The target is the MerR-like helix-turn-helix DNA binding domain protein from Caudoviricetes.

Target sequence: MSTEAEPVVLVDTVAAATAAGVPSSTLRGWAHRGLLERKGTDGRGRAVYSLADVYRVAGEVRAGRAGNVQR

Starting nanobody, numbered sequentially along the chain: EVQLLESGGGLVQPGGSLRLSCAASGRTSSIESMAWFRQAPGKERELVSEITKGGIIKYADSVKGRFTISRDNSKNTLYLQMNSLKPEDTAVYYCNAIARAGIVYLSYWGQGTLVTVSS

Co-folded model of the target and the binder:
Amino acid sequence: MSTEAEPVVLVDTVAAATAAGVPSSTLRGWAHRGLLERKGTDGRGRAVYSLADVYRVAGEVRAGRAGNVQR
Amino acid sequence: EVQLLESGGGLVQPGGSLRLSCAASGRTSSIESMAWFRQAPGKERELVSEITKGGIIKYADSVKGRFTISRDNSKNTLYLQMNSLKPEDTAVYYCNAIARAGIVYLSYWGQGTLVTVSS
């Protein structure tokens, strides 16, 4: 068994939005406001995000801790 | 899997120049983008510059006009030409590669190379 941390899985905006259960525009809004950090770039210049971060932010937004979901 | 090895760091006076290299090996055909990040003592790691396999280039505002990113595909090597260096450029510089792995991407990092700009 490896003692190394599991690799960080990155996903594009479409896969991230699907995982979070939101439209892509909402996910881009999270990134714009700094709630979701861009972790890299694909070959076409598009942002990729940590899947773990996507789940975390989605959970925070559902709980109302990020302050925007109720509008 | 991708391995990255940086080189070219060192001590330089303000106004000087350095060229950093990052040699990539392994599954380099899967690389979608490469980038230079830096981390100064007590600060968060920040993006310096990135280049995608499609040729899209981006620079942090603090380095525009002074730093130039480039890539030699025949050698699988990423470069950062750093001119007009300032003390605030002092940091460990890291090479990063984002590689496609099926339907997801994986991020790979080098060990870093230290750049010290001091009078």

All structures and binding changes here are computed predictions, and none has been confirmed by measurement.

Problem: What is the verdict on Y105I, in the binder's CDR3?

Solution: It is predicted to be highly detrimental. In the parent, the best design so far, Y105 forms a backbone hydrogen bond with target L10 and lies against L10, D42 and V48. The mutant cannot be placed reliably, perhaps because isoleucine cannot cover the same surface as the ring.

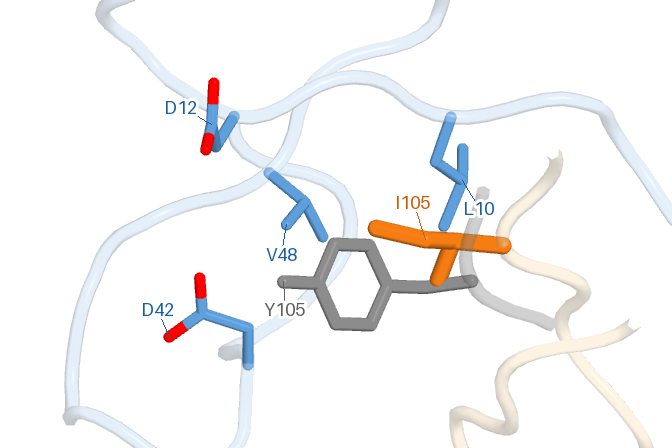
Y105I beside target L10, D12, D42 and V48, with the old side chain gray, the new one orange and target residues blue. Here and below, any dashes link polar atoms that lie close in one sampled model; the description keeps to bonds found in a majority of the models.

Problem: What binding outcome is expected from I98L, also in CDR3?

Solution: Binding is probably diminished, so the parent stays. I98 rests against target L10 and G40, while leucine touches L10 and V48. Binder E50 and T52 add contacts with target T41, and Y105 a hydrogen bond to D42, without making up the difference. The fit near G40 may depend on where the side chain branches.

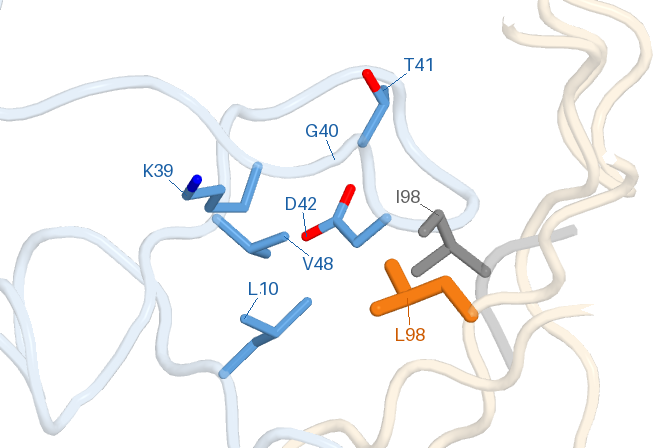
I98L with target L10, G40 and V48 among the surrounding residues.

Problem: Would you keep the I98Q mutant or drop it?

Solution: Drop it; predicted binding suffers badly. No dependable complex emerges. Glutamine brings a polar amide to the nonpolar contact with target L10 and G40, where it may lack hydrogen-bond partners.

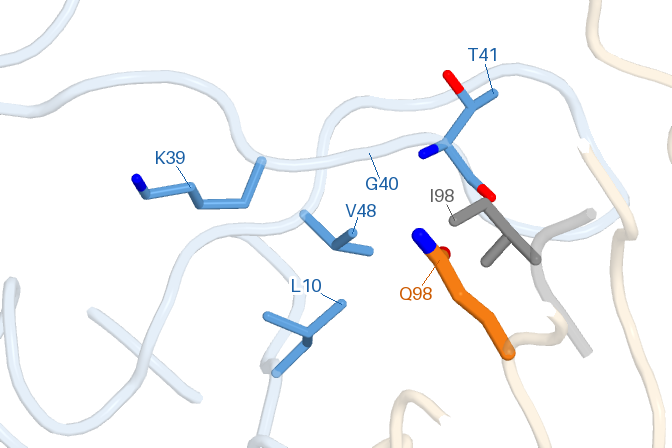
I98Q near target L10, G40 and V48.

Problem: How should we judge I98F?

Solution: The prediction is strongly unfavorable, and the binder's placement is again uncertain. Phenylalanine is hydrophobic, but its ring may be too large for the space by target L10 and G40. Together, these replacements suggest that the site selects for isoleucine's shape as well as its chemistry.

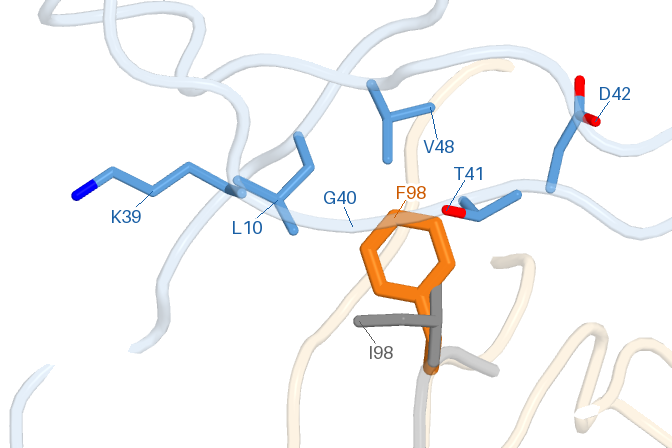
I98F alongside target L10, G40, D42 and V48.

Problem: What should we expect from S107V in CDR3?

Solution: Binding is probably much weaker in the model. The parent's serine only grazes target V8 and L10. Valine seems a natural partner for them, yet it yields no trustworthy arrangement, and the contacts do not explain why.

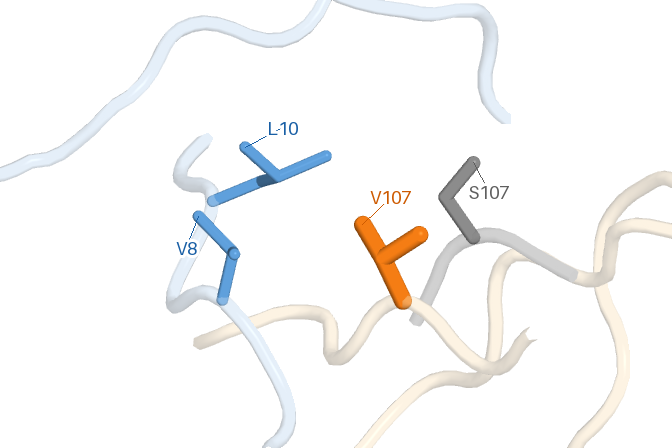
S107V next to target V8 and L10.

Problem: Is Y105H a mutant to keep or to drop?

Solution: Drop it; binding is predicted to suffer. Histidine retains a ring, but a smaller, more polar one, and the complex is poorly defined. Like isoleucine, it may fall short of tyrosine's reach across target L10, D42 and V48.

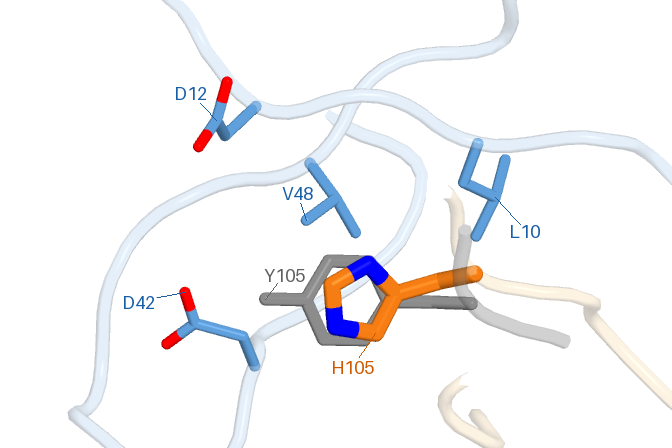
Y105H amid target L10, D12, D42 and V48.

Problem: What is the verdict on S107L?

Solution: It is predicted to be beneficial, and this mutant becomes the parent. Where serine hardly reaches the target, leucine nestles against V8 and L10, and its backbone hydrogen-bonds to that of V8. Binder Y105 also gains a hydrogen bond to target D42. Leucine branches farther from the backbone than valine, which may let it reach this hydrophobic strand without crowding it.

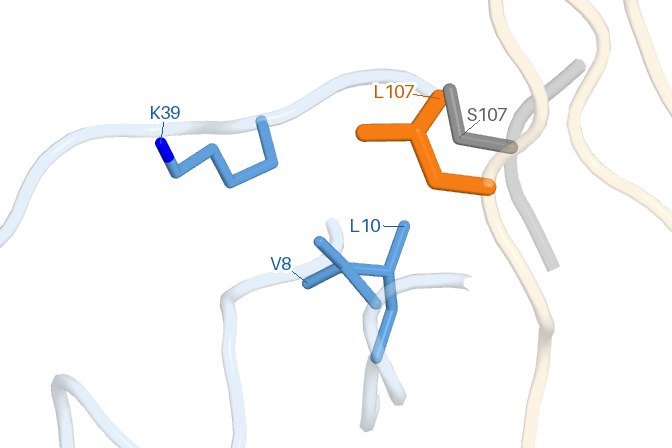
S107L with target V8, L10 and K39.

Problem: What binding outcome is expected from G54L in CDR2?

Solution: Predicted binding improves, and G54L joins S107L in the parent. Glycine only brushes target G43, whereas leucine lies against G43 and R44. Binder I56 now meets R44 too, although Y105 loses its hydrogen bond to D42. The gain plausibly comes from covering this target loop, since arginine offers a nonpolar stem as well as a charged tip.

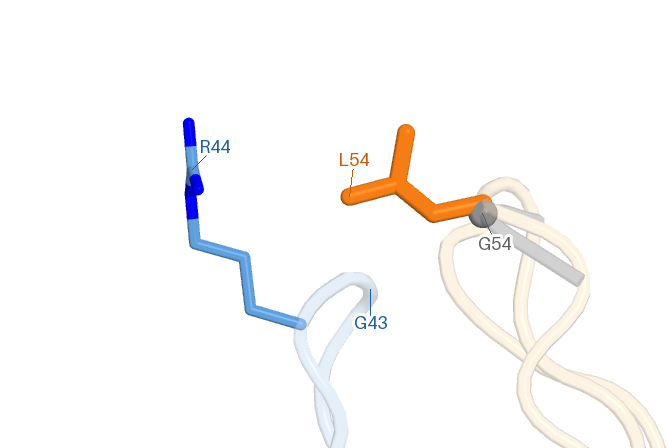
G54L beside target G43 and R44.

Problem: Would you keep or drop K53L, next door in CDR2?

Solution: Either way; predicted binding hardly shifts, so the parent retains lysine. Both side chains only skim target G43. Binder Y105 regains its bond to D42, while L54 loses contact with G43 and I56 with R44. Position 53 itself seems to contribute little.

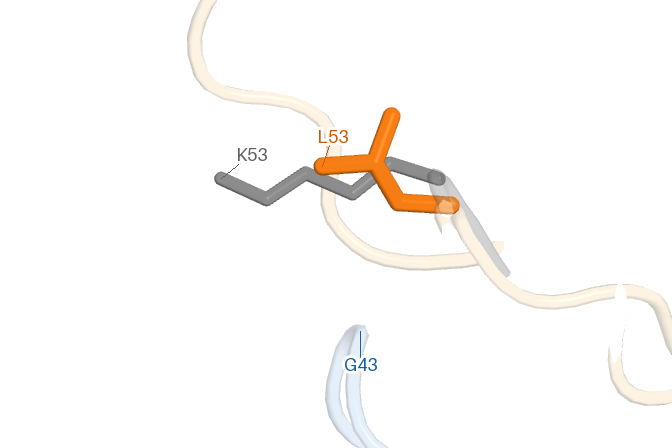
K53L near target G43.

Problem: How should we judge L54R?

Solution: It is predicted to be detrimental. Arginine still lies against target G43 and R44, but binder I56 loses its contact with R44. A positive charge beside the target's own arginine probably suits this loop less well than neutral leucine does.

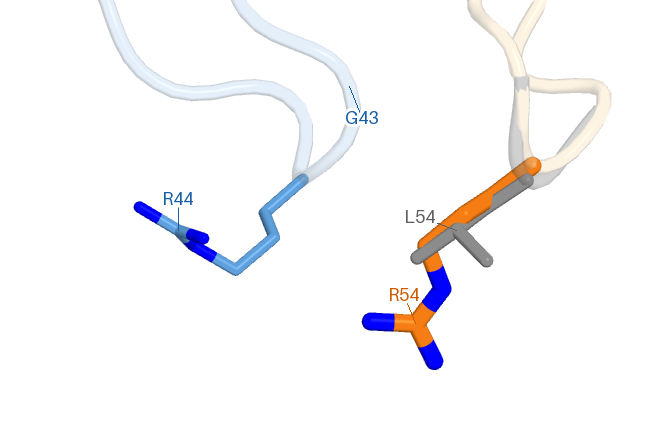
L54R facing target G43 and R44.

Problem: What should we expect from L106W in CDR3?

Solution: Binding is probably greatly diminished in the model. Leucine sits against target P7 and V9. Tryptophan touches both and adds V8, but binder Y108 loses its hold on P7. The bulky ring may displace its neighbor, so touching more of the target need not help.

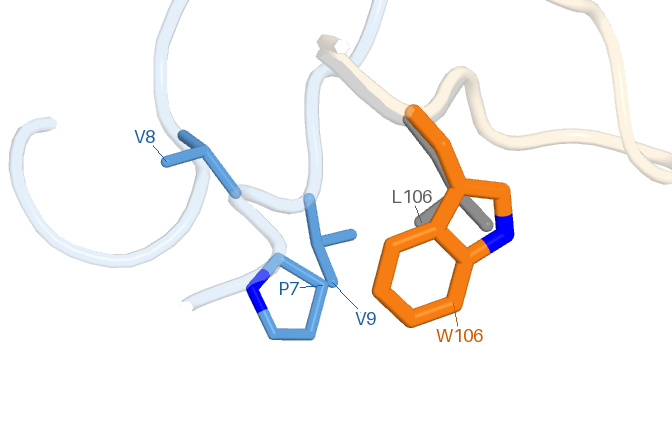
L106W with target P7, V8 and V9.

Problem: Would you keep or drop S33G, in CDR1?

Solution: Drop it; predicted binding falls sharply. Serine hydrogen-bonds to the backbone of target T41, while glycine makes no lasting contact. The return of the bond between binder Y105 and target D42 does not rescue it. Removing the side chain may leave a gap or loosen the binder's backbone.

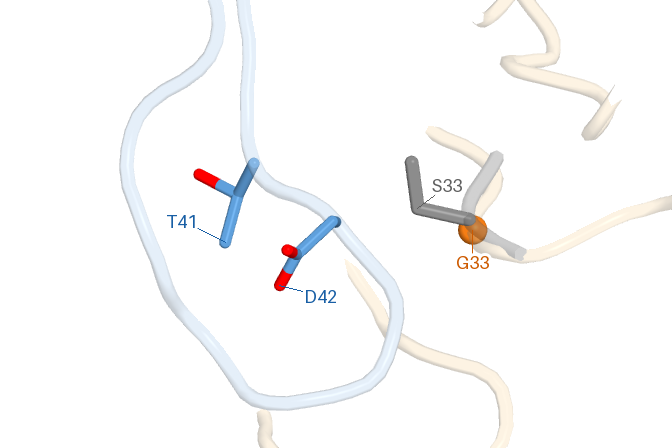
S33G near target T41 and D42.

Problem: What is the verdict on V104I in CDR3?

Solution: It is predicted to be neutral, and the parent keeps valine. Valine touches target V9 and V11, and isoleucine only V9. Either branched hydrophobic residue seems adequate here.

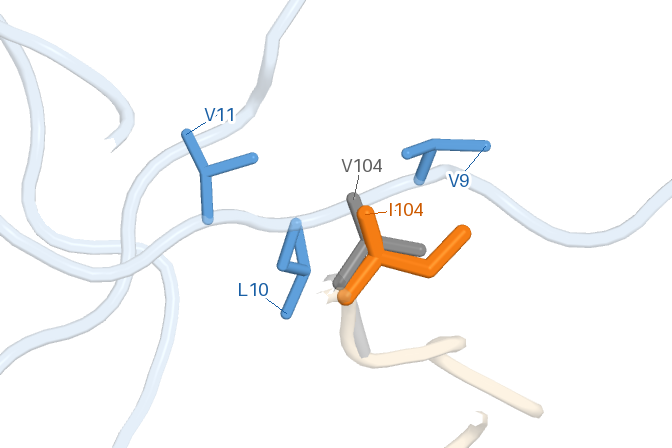
V104I along target V9, L10 and V11.

Problem: What binding outcome is expected from S33A?

Solution: Binding is probably about unchanged, and serine stays. Alanine trades the hydrogen bond for nonpolar contact with target T41, and binder E50 also loses its bond to T41. Set beside the glycine mutant, this suggests that having a small side chain here matters more than having a hydroxyl.

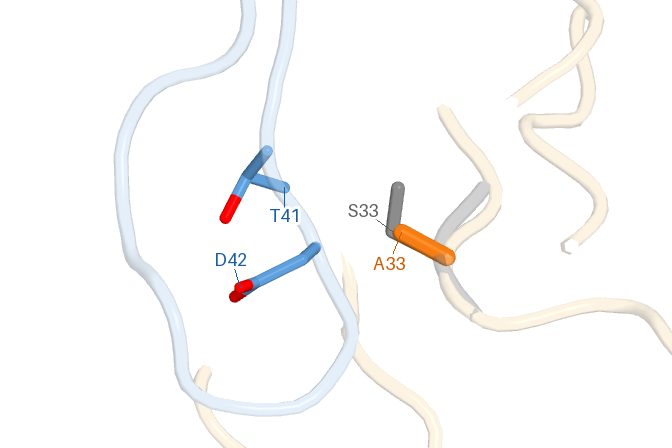
S33A near target T41 and D42.

Problem: Is Y108M, at the end of CDR3, one to keep or to drop?

Solution: Drop it; binding is expected to weaken. Tyrosine rests on target P7, which methionine scarcely reaches. Aromatic rings often stack well against proline, and a flexible chain probably cannot offer the same flat face.

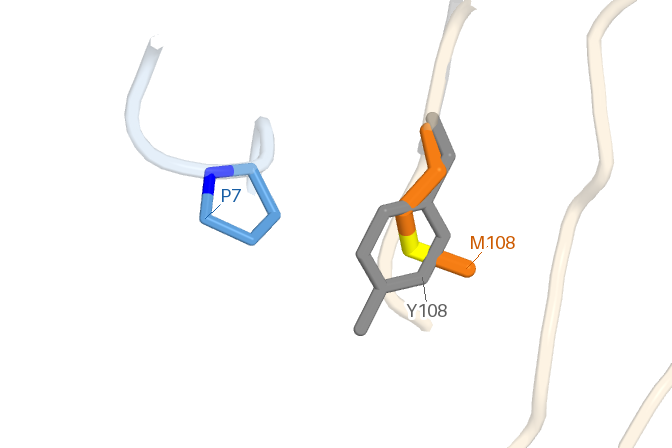
Y108M beside target P7.

Problem: How should we judge L106D?

Solution: The prediction is unfavorable. Aspartate gives up leucine's contacts with target P7 and V9 and only grazes V8. Binder L107 loses both its backbone bond and its packing with V8, and I98 parts from L10. A short, charged side chain on this hydrophobic stretch appears to unsettle the surrounding contacts.

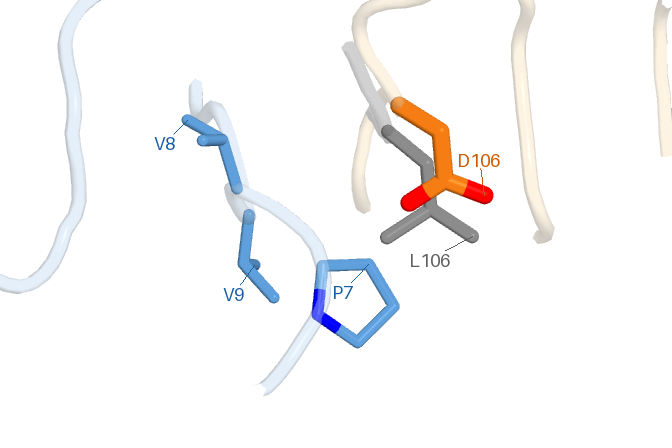
L106D with target P7, V8 and V9.

Problem: What should we expect from E50P in CDR2?

Solution: Predicted binding is much diminished. Glutamate forms a salt bridge with target R38 and a hydrogen bond to T41, while proline holds no stable contact. The binder shifts, separating its E32 from target D42 and its I56 from R44. Even moving binder K58 away from the like-charged R38 does not compensate. Proline both removes a charge and constrains the backbone, so either may be responsible.

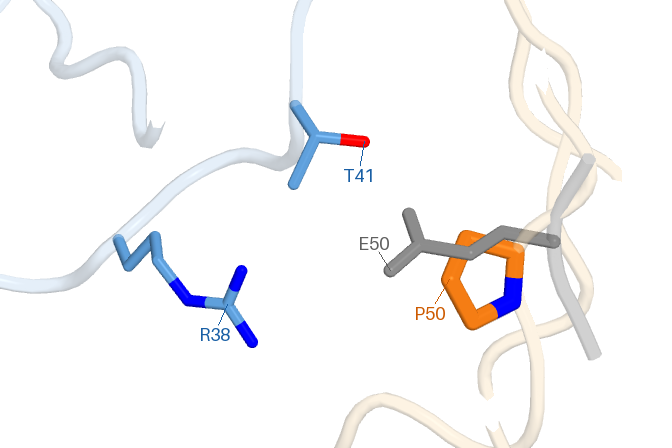
E50P near target R38 and T41.

Problem: Would you keep the L106V mutant or drop it?

Solution: Drop it; predicted binding suffers. Valine only brushes target P7 and V8, and leucine's contact with V9 is gone. Binder L107 stops packing against V8, and Y108 against P7. With tryptophan and aspartate also faring worse, the position seems to need a hydrophobic side chain of leucine's size.

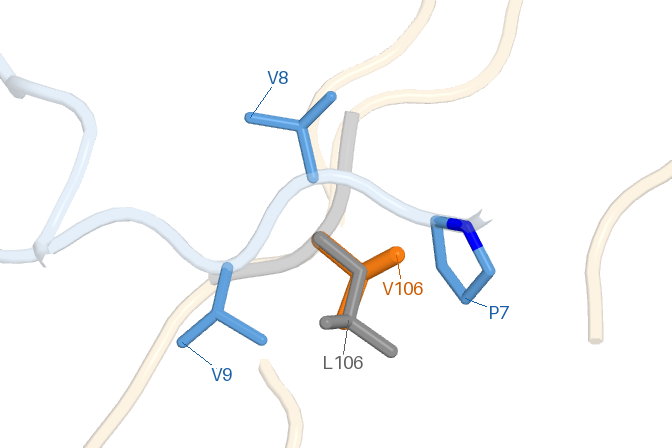
L106V with target P7, V8 and V9.

Problem: What is the verdict on L107F?

Solution: It is predicted to be highly detrimental. Leucine fits against target V8 and L10 and pairs its backbone with V8, but the phenylalanine mutant has no reliable placement. Since valine also fares badly, shape probably counts for more here than hydrophobicity alone.

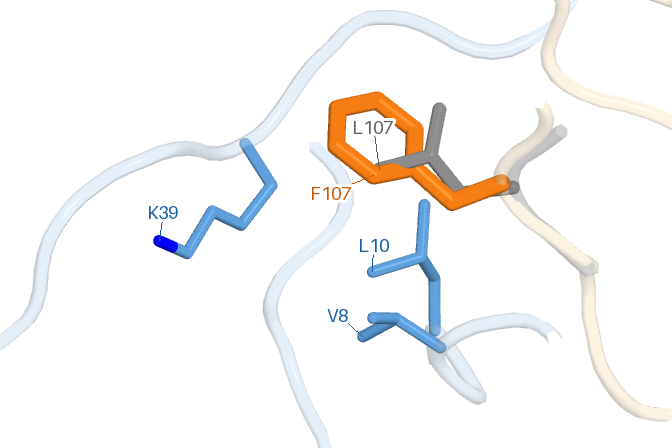
L107F with target V8, L10 and K39.

The best design overall carries G54L and S107L. It is predicted to bind far better than the starting nanobody, with moderate confidence in the modelled interface.

Final sequence: EVQLLESGGGLVQPGGSLRLSCAASGRTSSIESMAWFRQAPGKERELVSEITKLGIIKYADSVKGRFTISRDNSKNTLYLQMNSLKPEDTAVYYCNAIARAGIVYLLYWGQGTLVTVSS

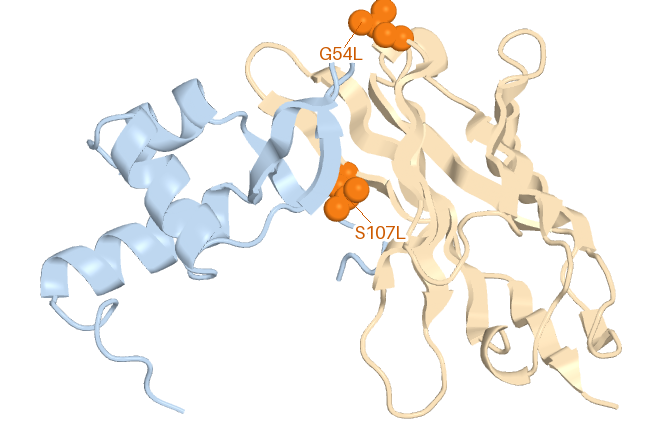
The final complex, with the target pale blue, the binder pale orange and the side chains that differ from the start as orange spheres.

What, then, does this target want? Along its hydrophobic stretch from P7 to V11, the predictions favor a CDR3 that pairs backbone to backbone with V8 and L10 and supplies closely fitted side chains. That means isoleucine at binder position 98, tyrosine at 105 and 108, and leucine at 106 and 107, with either valine or isoleucine at 104.

Around target R38 to R44, they favor binder E50 opposite R38, a small side chain at 33 against T41, and leucine at 54 covering G43 and R44, with I56 alongside. Binder E32 and T52 hydrogen-bond to the backbone of G43, though neither is tested by replacement.

The predictions argue against larger rings at 98, 106 and 107, valine at 106 or 107, and giving up either tyrosine. They also disfavor polar or charged replacements at 98 and 106, arginine at 54, glycine at 33 and proline at 50.